Fitting a nanobody to the small subunit of acetolactate synthase

Let's begin with a glutamate. It sits on a loop of our target, the small subunit of acetolactate synthase from Thermoflavimicrobium, and our starting nanobody folds around it with both framework and CDR3. Beside that loop run strands that mix leucines with polar side chains.

Here is the target, which may be one domain of the protein: MRHTVELLMKNKTTALSRVLGLYTRRGLEIDQLTFNEMENPELSHMSITMKCDPSVLDQMVKLLDKQIDVLQVQKV

And here is the starting nanobody, our binder: EVQLQASGGGFVQPGGSLRLSCAASGATGNILESGWFRQAPGKEREFVSAIFIFFGYLHYYADSVKGRFTISRDNSKNTVYLQMNSLRAEDTATYYCAWTKKPGPGGVKTYWGQGTQVTVSS

Modelled complex:
């Protein structure tokens, strides 16, 4: 089943790389990804969609929420 | 198809207070944030404060206004407020309210209200 998470985060390439690394290290495949600068250029909106069990989704939300440059995570 | 009406600007002495209002009408779906930007003559528009409605109503402030400005929302009136306290000359600007939808194929879509002037002078 496909699940999407959305992130409000700092607009930094290093932050993007760190977020993607969480997926890479766990062997998780991303089906859809967007990364967009907000009107405040210090911030960006990121959307990540993958096929996974709800338990994997909840684990990833907790990991993402702990990242230093991620301000908020929201399940869709 | 979102229309925004900003009000509450004016002239005030340093140390004074003003309250800005932004009333929204039209389609209210897919909102990421509602908030305020400002632009002084000869400067670029800069972020002031926002409520990130999609992200659990997180209140967010530019460093220059933290502790002095408070953003709030009246859900029943679809209105966002900016309470500005301890105003300084540096806060002088035209203030614009903004409503940002979740990104689509063309990126972030932002609707802007007409500006309201805030002037802080002795």
């Amino acid at each position: 089943m496909r699940h999407t998470v959305e992130l409000l985060m700092k607009n930094k390439t290093t932050a993007l790389s760190r977020v993607l690394g969480l997926y890479t290290r766990r062997g998780l495949e991303i089906d859809q990804l967007t990364f967009n600068e907000m009107e405040n250029p210090e911030l960006s909106h990121m959307s990540i969609t993958m096929k996974c069990d709800p338990s994997v989704l909840d684990q990833m939300v907790k990991l993402l929420d702990k990242q230093i440059d991620v301000l908020q995570v929201q399940k869709v | 198809e979102v229309q925004l009406q900003a009000s509450g600007g004016g002239f005030v002495q340093p140390g004074g207070s003003l309250r800005l209002s932004c009333a929204a009408s039209g389609a209210t779906g897919n909102i990421l944030e509602s908030g305020w930007f400002r632009q002084a003559p000869g400067k670029e528009r800069e972020f002031v404060s926002a409520i990130f409605i999609f992200f659990g109503y997180l209140h967010y402030y530019a460093d220059s206004v933290k502790g002095r400005f408070t953003i709030s929302r009246d859900n029943s009136k679809n209105t966002v407020y900016l309470q500005m306290n301890s105003l300084r000359a540096e806060d002088t600007a035209t203030y614009y309210c903004a409503w940002t939808k979740k990104p689509g194929p063309g990126g972030v879509k932002t609707y802007w209200g007409q500006g309201t002037q805030v002037t802080v002078s002795s």

Numbering runs sequentially along each chain, with no antibody scheme, and our glutamate is target E39. Every structure and every effect on binding here is computed, not measured. Each mutant is built on the best design so far, which I'll call the working design, and compared with it.

We start in CDR2 with F54I, which in this model appears to leave the binder better at binding the target. The phenylalanine rests against target E6 and Q74, while isoleucine only grazes those two and H45. Perhaps a smaller side chain sits more easily among these polar neighbours, but the contacts don't show why. We keep F54I.

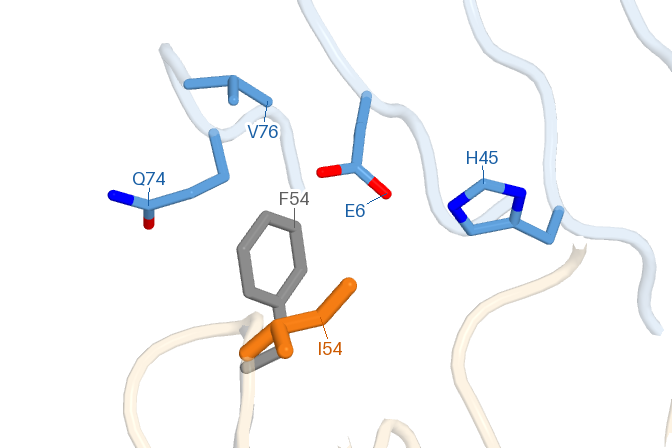
F54I near target E6, H45, Q74 and V76, with the old side chain gray, the new one orange and the target's residues blue. Only one of the repeated predictions is pictured each time, with dashes for its possible hydrogen bonds; some don't hold up in repeat predictions, and the text doesn't count them.

Next is L58I/T100D, a much weaker predicted binder than the working design. Binder L58, in CDR2, only brushes target L8 and Q72, and T100, in CDR3, brushes target E39. The mutant has no reliable placement on the target. An aspartate near E39 could be repelled, though we can't separate the two changes. We drop both.

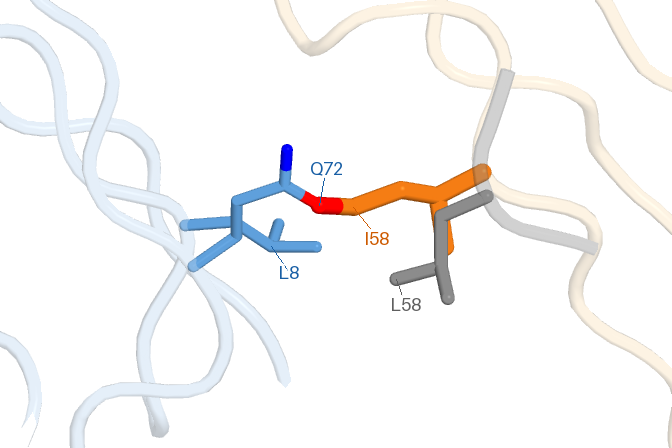
L58I with target L8 and Q72.

The F52L/F55Y/P103R mutant is expected to bind far less tightly. Beforehand, binder F52 lies on target L8 and L43, F55 spreads over E6, L7, L8, H45, Q72 and Q74, and CDR3's P103 leans on H45. Afterwards, no convincing complex emerges. Disturbing so much packing at once may be too much, and the working design stays.

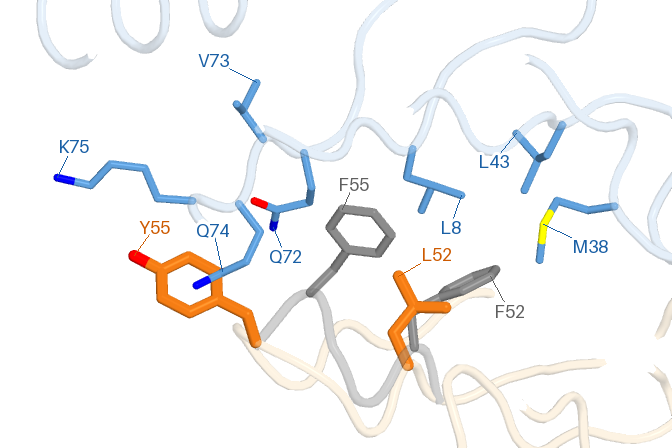
F55Y and F52L, laid onto the earlier design's pose, near target L8, M38, L43, Q72 and Q74.

With F55S in place, the binder plausibly binds about the same, by prediction. The ring's broad packing gives way to a backbone hydrogen bond with target Q72. Meanwhile binder I54 picks up target L8 and Q72, including its own backbone bond to Q72, which may offset the loss. We hold on to F55.

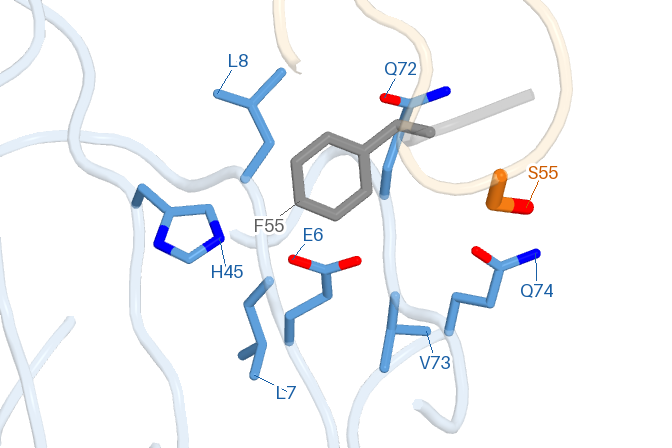
F55S with target E6, L7, L8, H45, Q72 and Q74.

The F52Y/V108L variant looks, in the model, like a better binder. Tyrosine keeps the ring on target L8 and L43, adds M38, and hydrogen-bonds to N40. In CDR3, leucine retains valine's contact with target N36 and also reaches M38. Elsewhere, binder E33 gains hydrogen bonds to the backbone of target E39 and N40, and binder Y60 gains one to target E42. The target's loop seems more fully held, though the credit belongs to the pair. Both go forward.

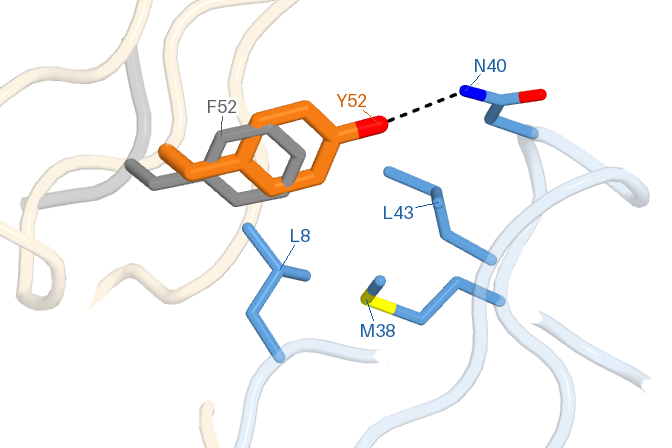
F52Y with target L8, M38, N40 and L43.

The predicted verdict on P105S is essentially unchanged binding. Neither proline nor serine at this CDR3 position makes lasting contact with the target. Binder E33 gains some packing against target E39, to no evident benefit, so we keep the proline.

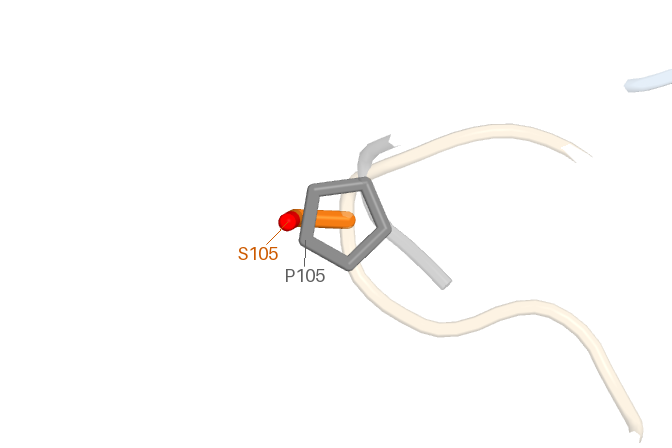
P105S, with no target residue close enough to draw.

In this model, Y52F/F55M/T110I appears to leave the binder much worse at binding. It removes the hydroxyl groups with which binder Y52 can bond to target N40 and CDR3's T110 to target E39, and swaps the ring at 55 for a flexible chain. The binder finds no dependable position. Losing both polar links to the loop is a reasonable suspect, and we take none of these changes.

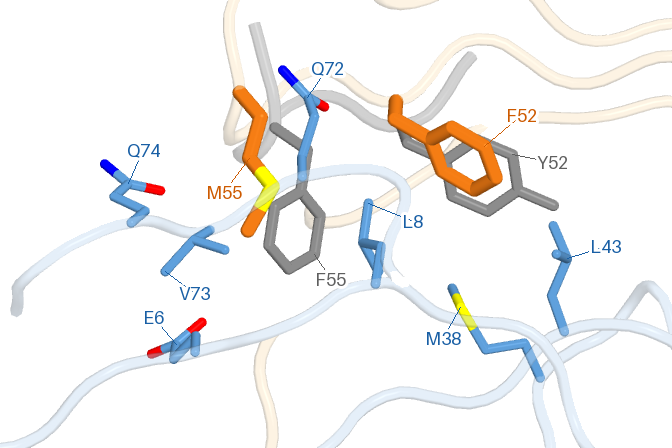
F55M and Y52F near target E6, L8, M38, L43, Q72 and Q74.

Now L32F, in CDR1, which gives a far weaker predicted binder. Phenylalanine touches target M38 and H45, just as leucine does. But binder E33 next door loses its bonds to the backbone of target E39 and N40, and binder F55 comes off target E6. New contacts from binder I54 to target L8 and Q72 don't make up for it. I infer that the larger ring displaces its neighbours. Leucine stays.

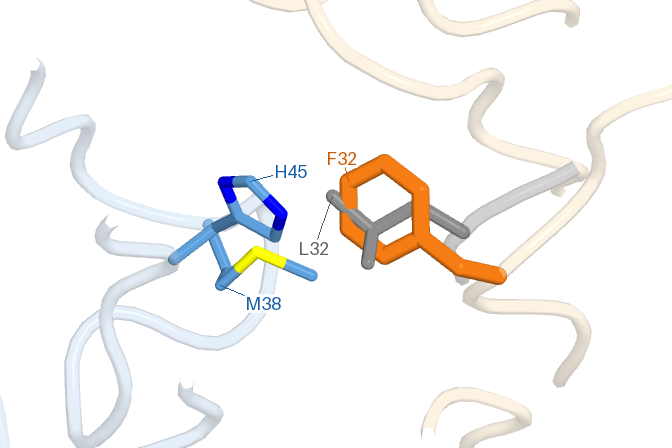
L32F with target M38 and H45.

We return to F55S, and this mutant is expected to bind more tightly than the working design. Serine gives up the ring's packing and merely skims target Q72, V73 and Q74, while binder I54 moves onto target E6, L7 and L8. Isoleucine seems to take over the space the ring occupied. The same change was neutral before F52Y/V108L, so its value appears to depend on the rest of the binder. We adopt it.

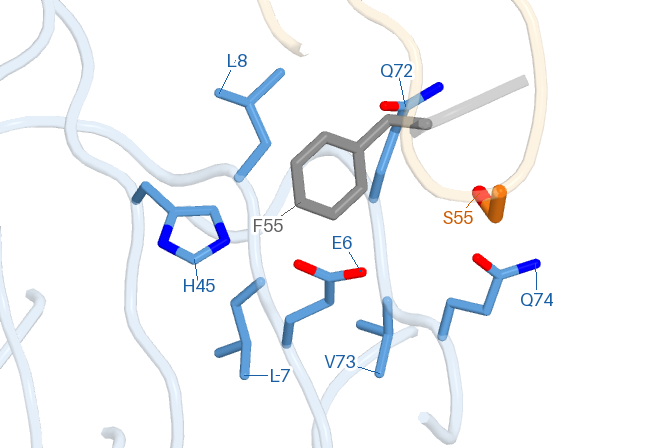
F55S in the newer background, with target E6, L7, L8, H45, Q72 and Q74.

With Y52I in place, the modelled binder plausibly binds far worse. Isoleucine still meets target L8 and M38, but loses both the packing on L43 and the hydrogen bond to N40. Because this is a single change, we can say that being hydrophobic isn't enough here. The position probably needs the reach of a ring, and we keep tyrosine.

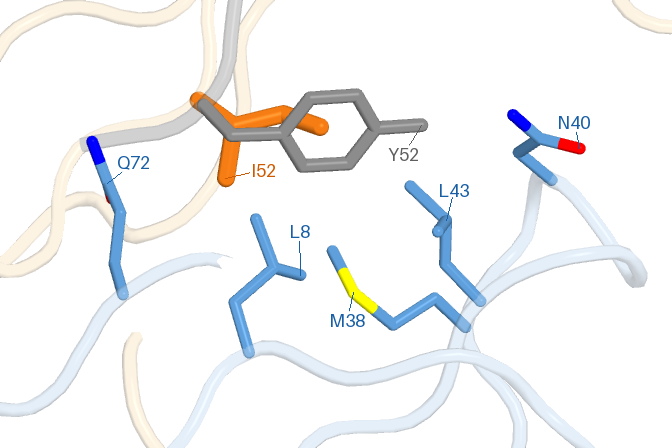
Y52I with target L8, M38, N40, L43 and Q72.

The I54S/S55H variant looks like a much worse binder in the prediction. Binder I54 covers target E6, L7, L8, Q72 and V73, with backbone bonds to Q72 and Q74. Serine keeps only the bond to Q74. Histidine at 55, where serine hardly touched, takes up target L7, L8 and Q72 and bonds to Q72 through its backbone. It may be a poor substitute for isoleucine against those leucines. We discard the pair.

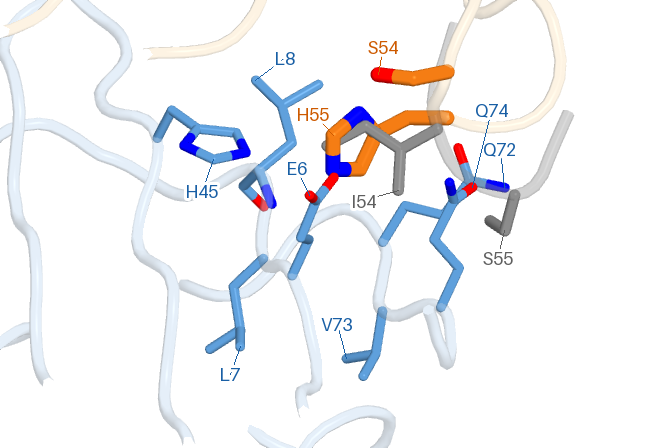
I54S and S55H with target E6, L7, L8, Q72, V73 and Q74.

The computed verdict on I53T/Y57P/T110S is improved binding. The two CDR2 positions only graze target Q72, before and after. Serine at 110 preserves threonine's packing and hydrogen bond with target E39. Proline might steady the CDR2 turn, but the contacts don't explain the gain. All three enter the working design.

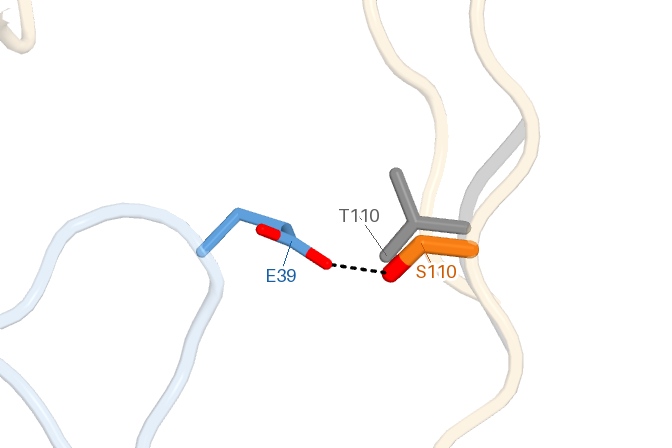
T110S with target E39.

In this model, E33R/S55Q/S110N appears to leave the binder far worse off. Binder E33 lies against target M38 and E39 and bonds to the backbone of E39 and N40. Binder S110 bonds to E39 too, while S55 has little contact. The mutant yields no trustworthy complex. Arginine might seem a natural partner for target E39, but it cannot accept hydrogen bonds from backbone amides as a carboxylate can. That is one possible cause among three changes, and we keep none.

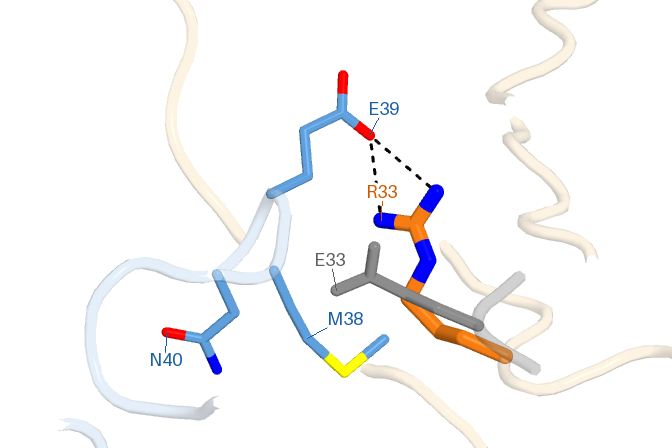
E33R with target M38, E39 and N40.

Trying P105S on the present working design gives a comparable predicted binder. Again neither side chain settles against the target, which probably explains the indifference. Proline remains.

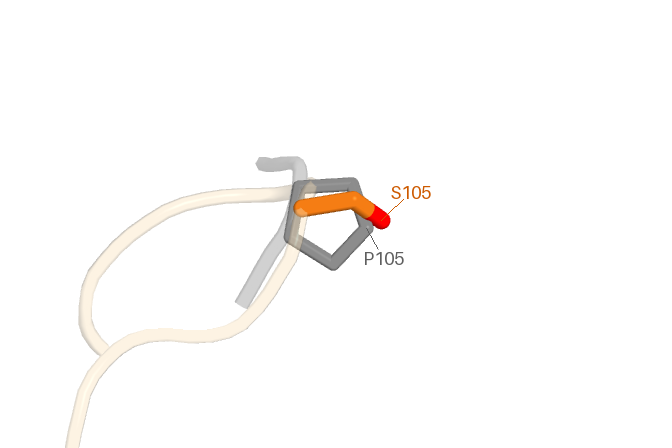
P105S in the newer background, with no target residue near enough to show.

The L32Y/Y52S mutant is expected to bind much less tightly. Tyrosine at 32 keeps target H45 and bonds to E6, but leaves M38. Serine at 52 loses M38 and the bond to N40, and scarcely reaches L8, N40 or L43. Other contacts shuffle: binder F47 gains target P41, for instance, while binder I54 loses its backbone bond to target Q74. Uncovering this hydrophobic patch seems costly, in line with the single changes at both positions. We set it aside.

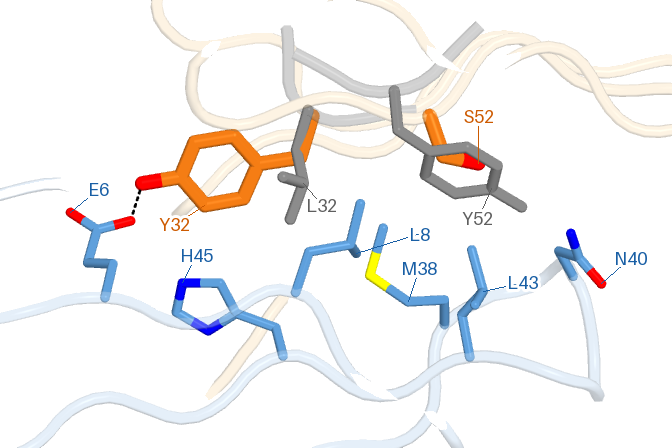
Y52S and L32Y with target E6, L8, M38, N40, L43 and H45.

With K102T in place, predicted binding is about the same. This CDR3 lysine lies against target E6 and forms a salt bridge with it, while threonine makes no persistent contact. So the bridge seems to add little, perhaps because water competes well for both charges. With nothing gained, lysine stays.

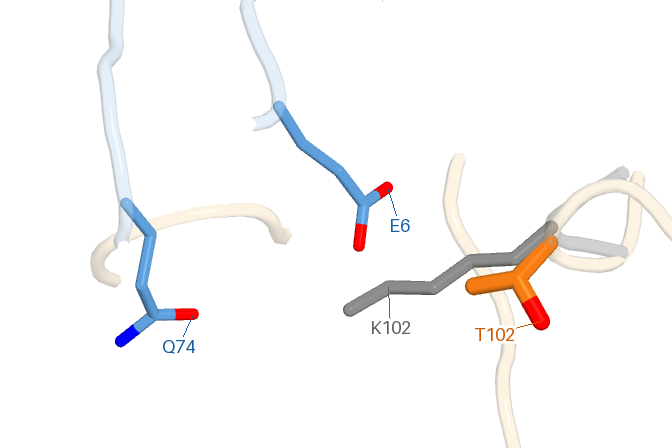
K102T with target E6 and Q74.

The Y52D/L58F/T100N variant looks like a far worse binder in the model. It puts a charge where binder Y52 covers target L8, M38 and L43, enlarges binder L58, which now rests on target L71, and alters T100 at the fringe of target E39. No credible bound arrangement results. Aspartate on a hydrophobic patch is the likeliest trouble, though it isn't tested alone. The working design stands.

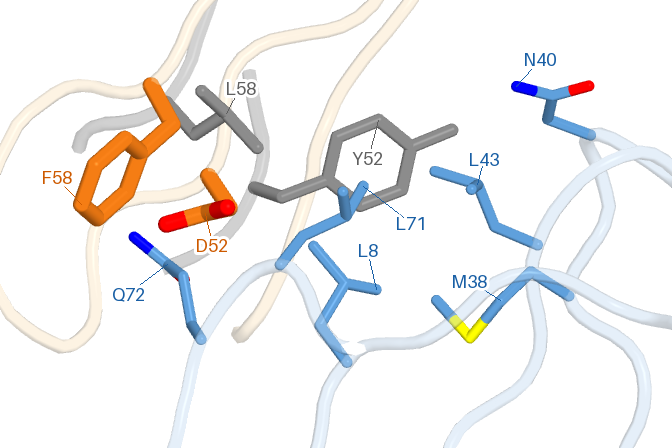
Y52D and L58F, laid onto the earlier design's pose, near target L8, M38, N40, L43 and L71.

That leaves the best design overall, carrying F52Y/I53T/F54I/F55S/Y57P/V108L/T110S. It has a confidently modelled interface and is predicted to bind far better than the start.

Here is its sequence: EVQLQASGGGFVQPGGSLRLSCAASGATGNILESGWFRQAPGKEREFVSAIYTISGPLHYYADSVKGRFTISRDNSKNTVYLQMNSLRAEDTATYYCAWTKKPGPGGLKSYWGQGTQVTVSS

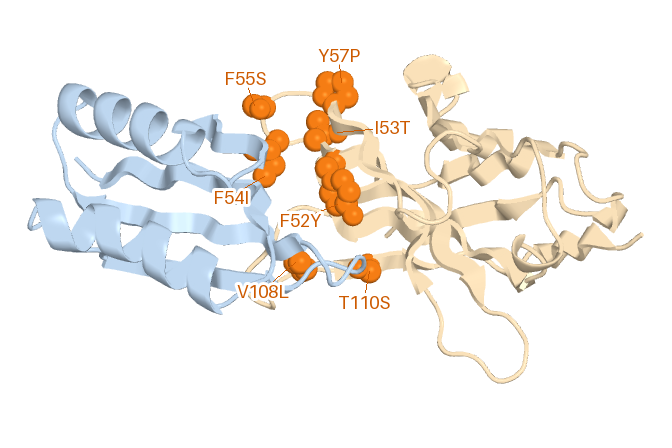
The whole final complex, with the target pale blue, the binder pale orange and side chains that differ from the start as orange spheres.

So what does this target want? The predictions favor tyrosine at binder position 52, covering target L8, M38 and L43 and bonding to N40. They favor isoleucine at 54, against target E6, L7 and L8, with a small serine beside it at 55 and the CDR2 backbone bonded to target Q72 and Q74. Around target M38, they favor leucine at binder 32 and, as part of a pair with Y52, at 108.

At the loop where we began, the favored design has binder E33 bonding to the target backbone and a small hydroxyl side chain at 110 bonding to E39. Framework F37, F47 and W112 pack against this loop, and Y60 bonds to target K10 and E42, though none of these is varied.

The predictions argue against a ring at binder 32 or a non-aromatic side chain at 52. Less certainly, since the changes come in groups, they argue against shrinking 54, reversing the charge at 33 or losing the hydroxyl at 110. Positions 102 and 105 tolerate the changes tried, but offer no predicted gain.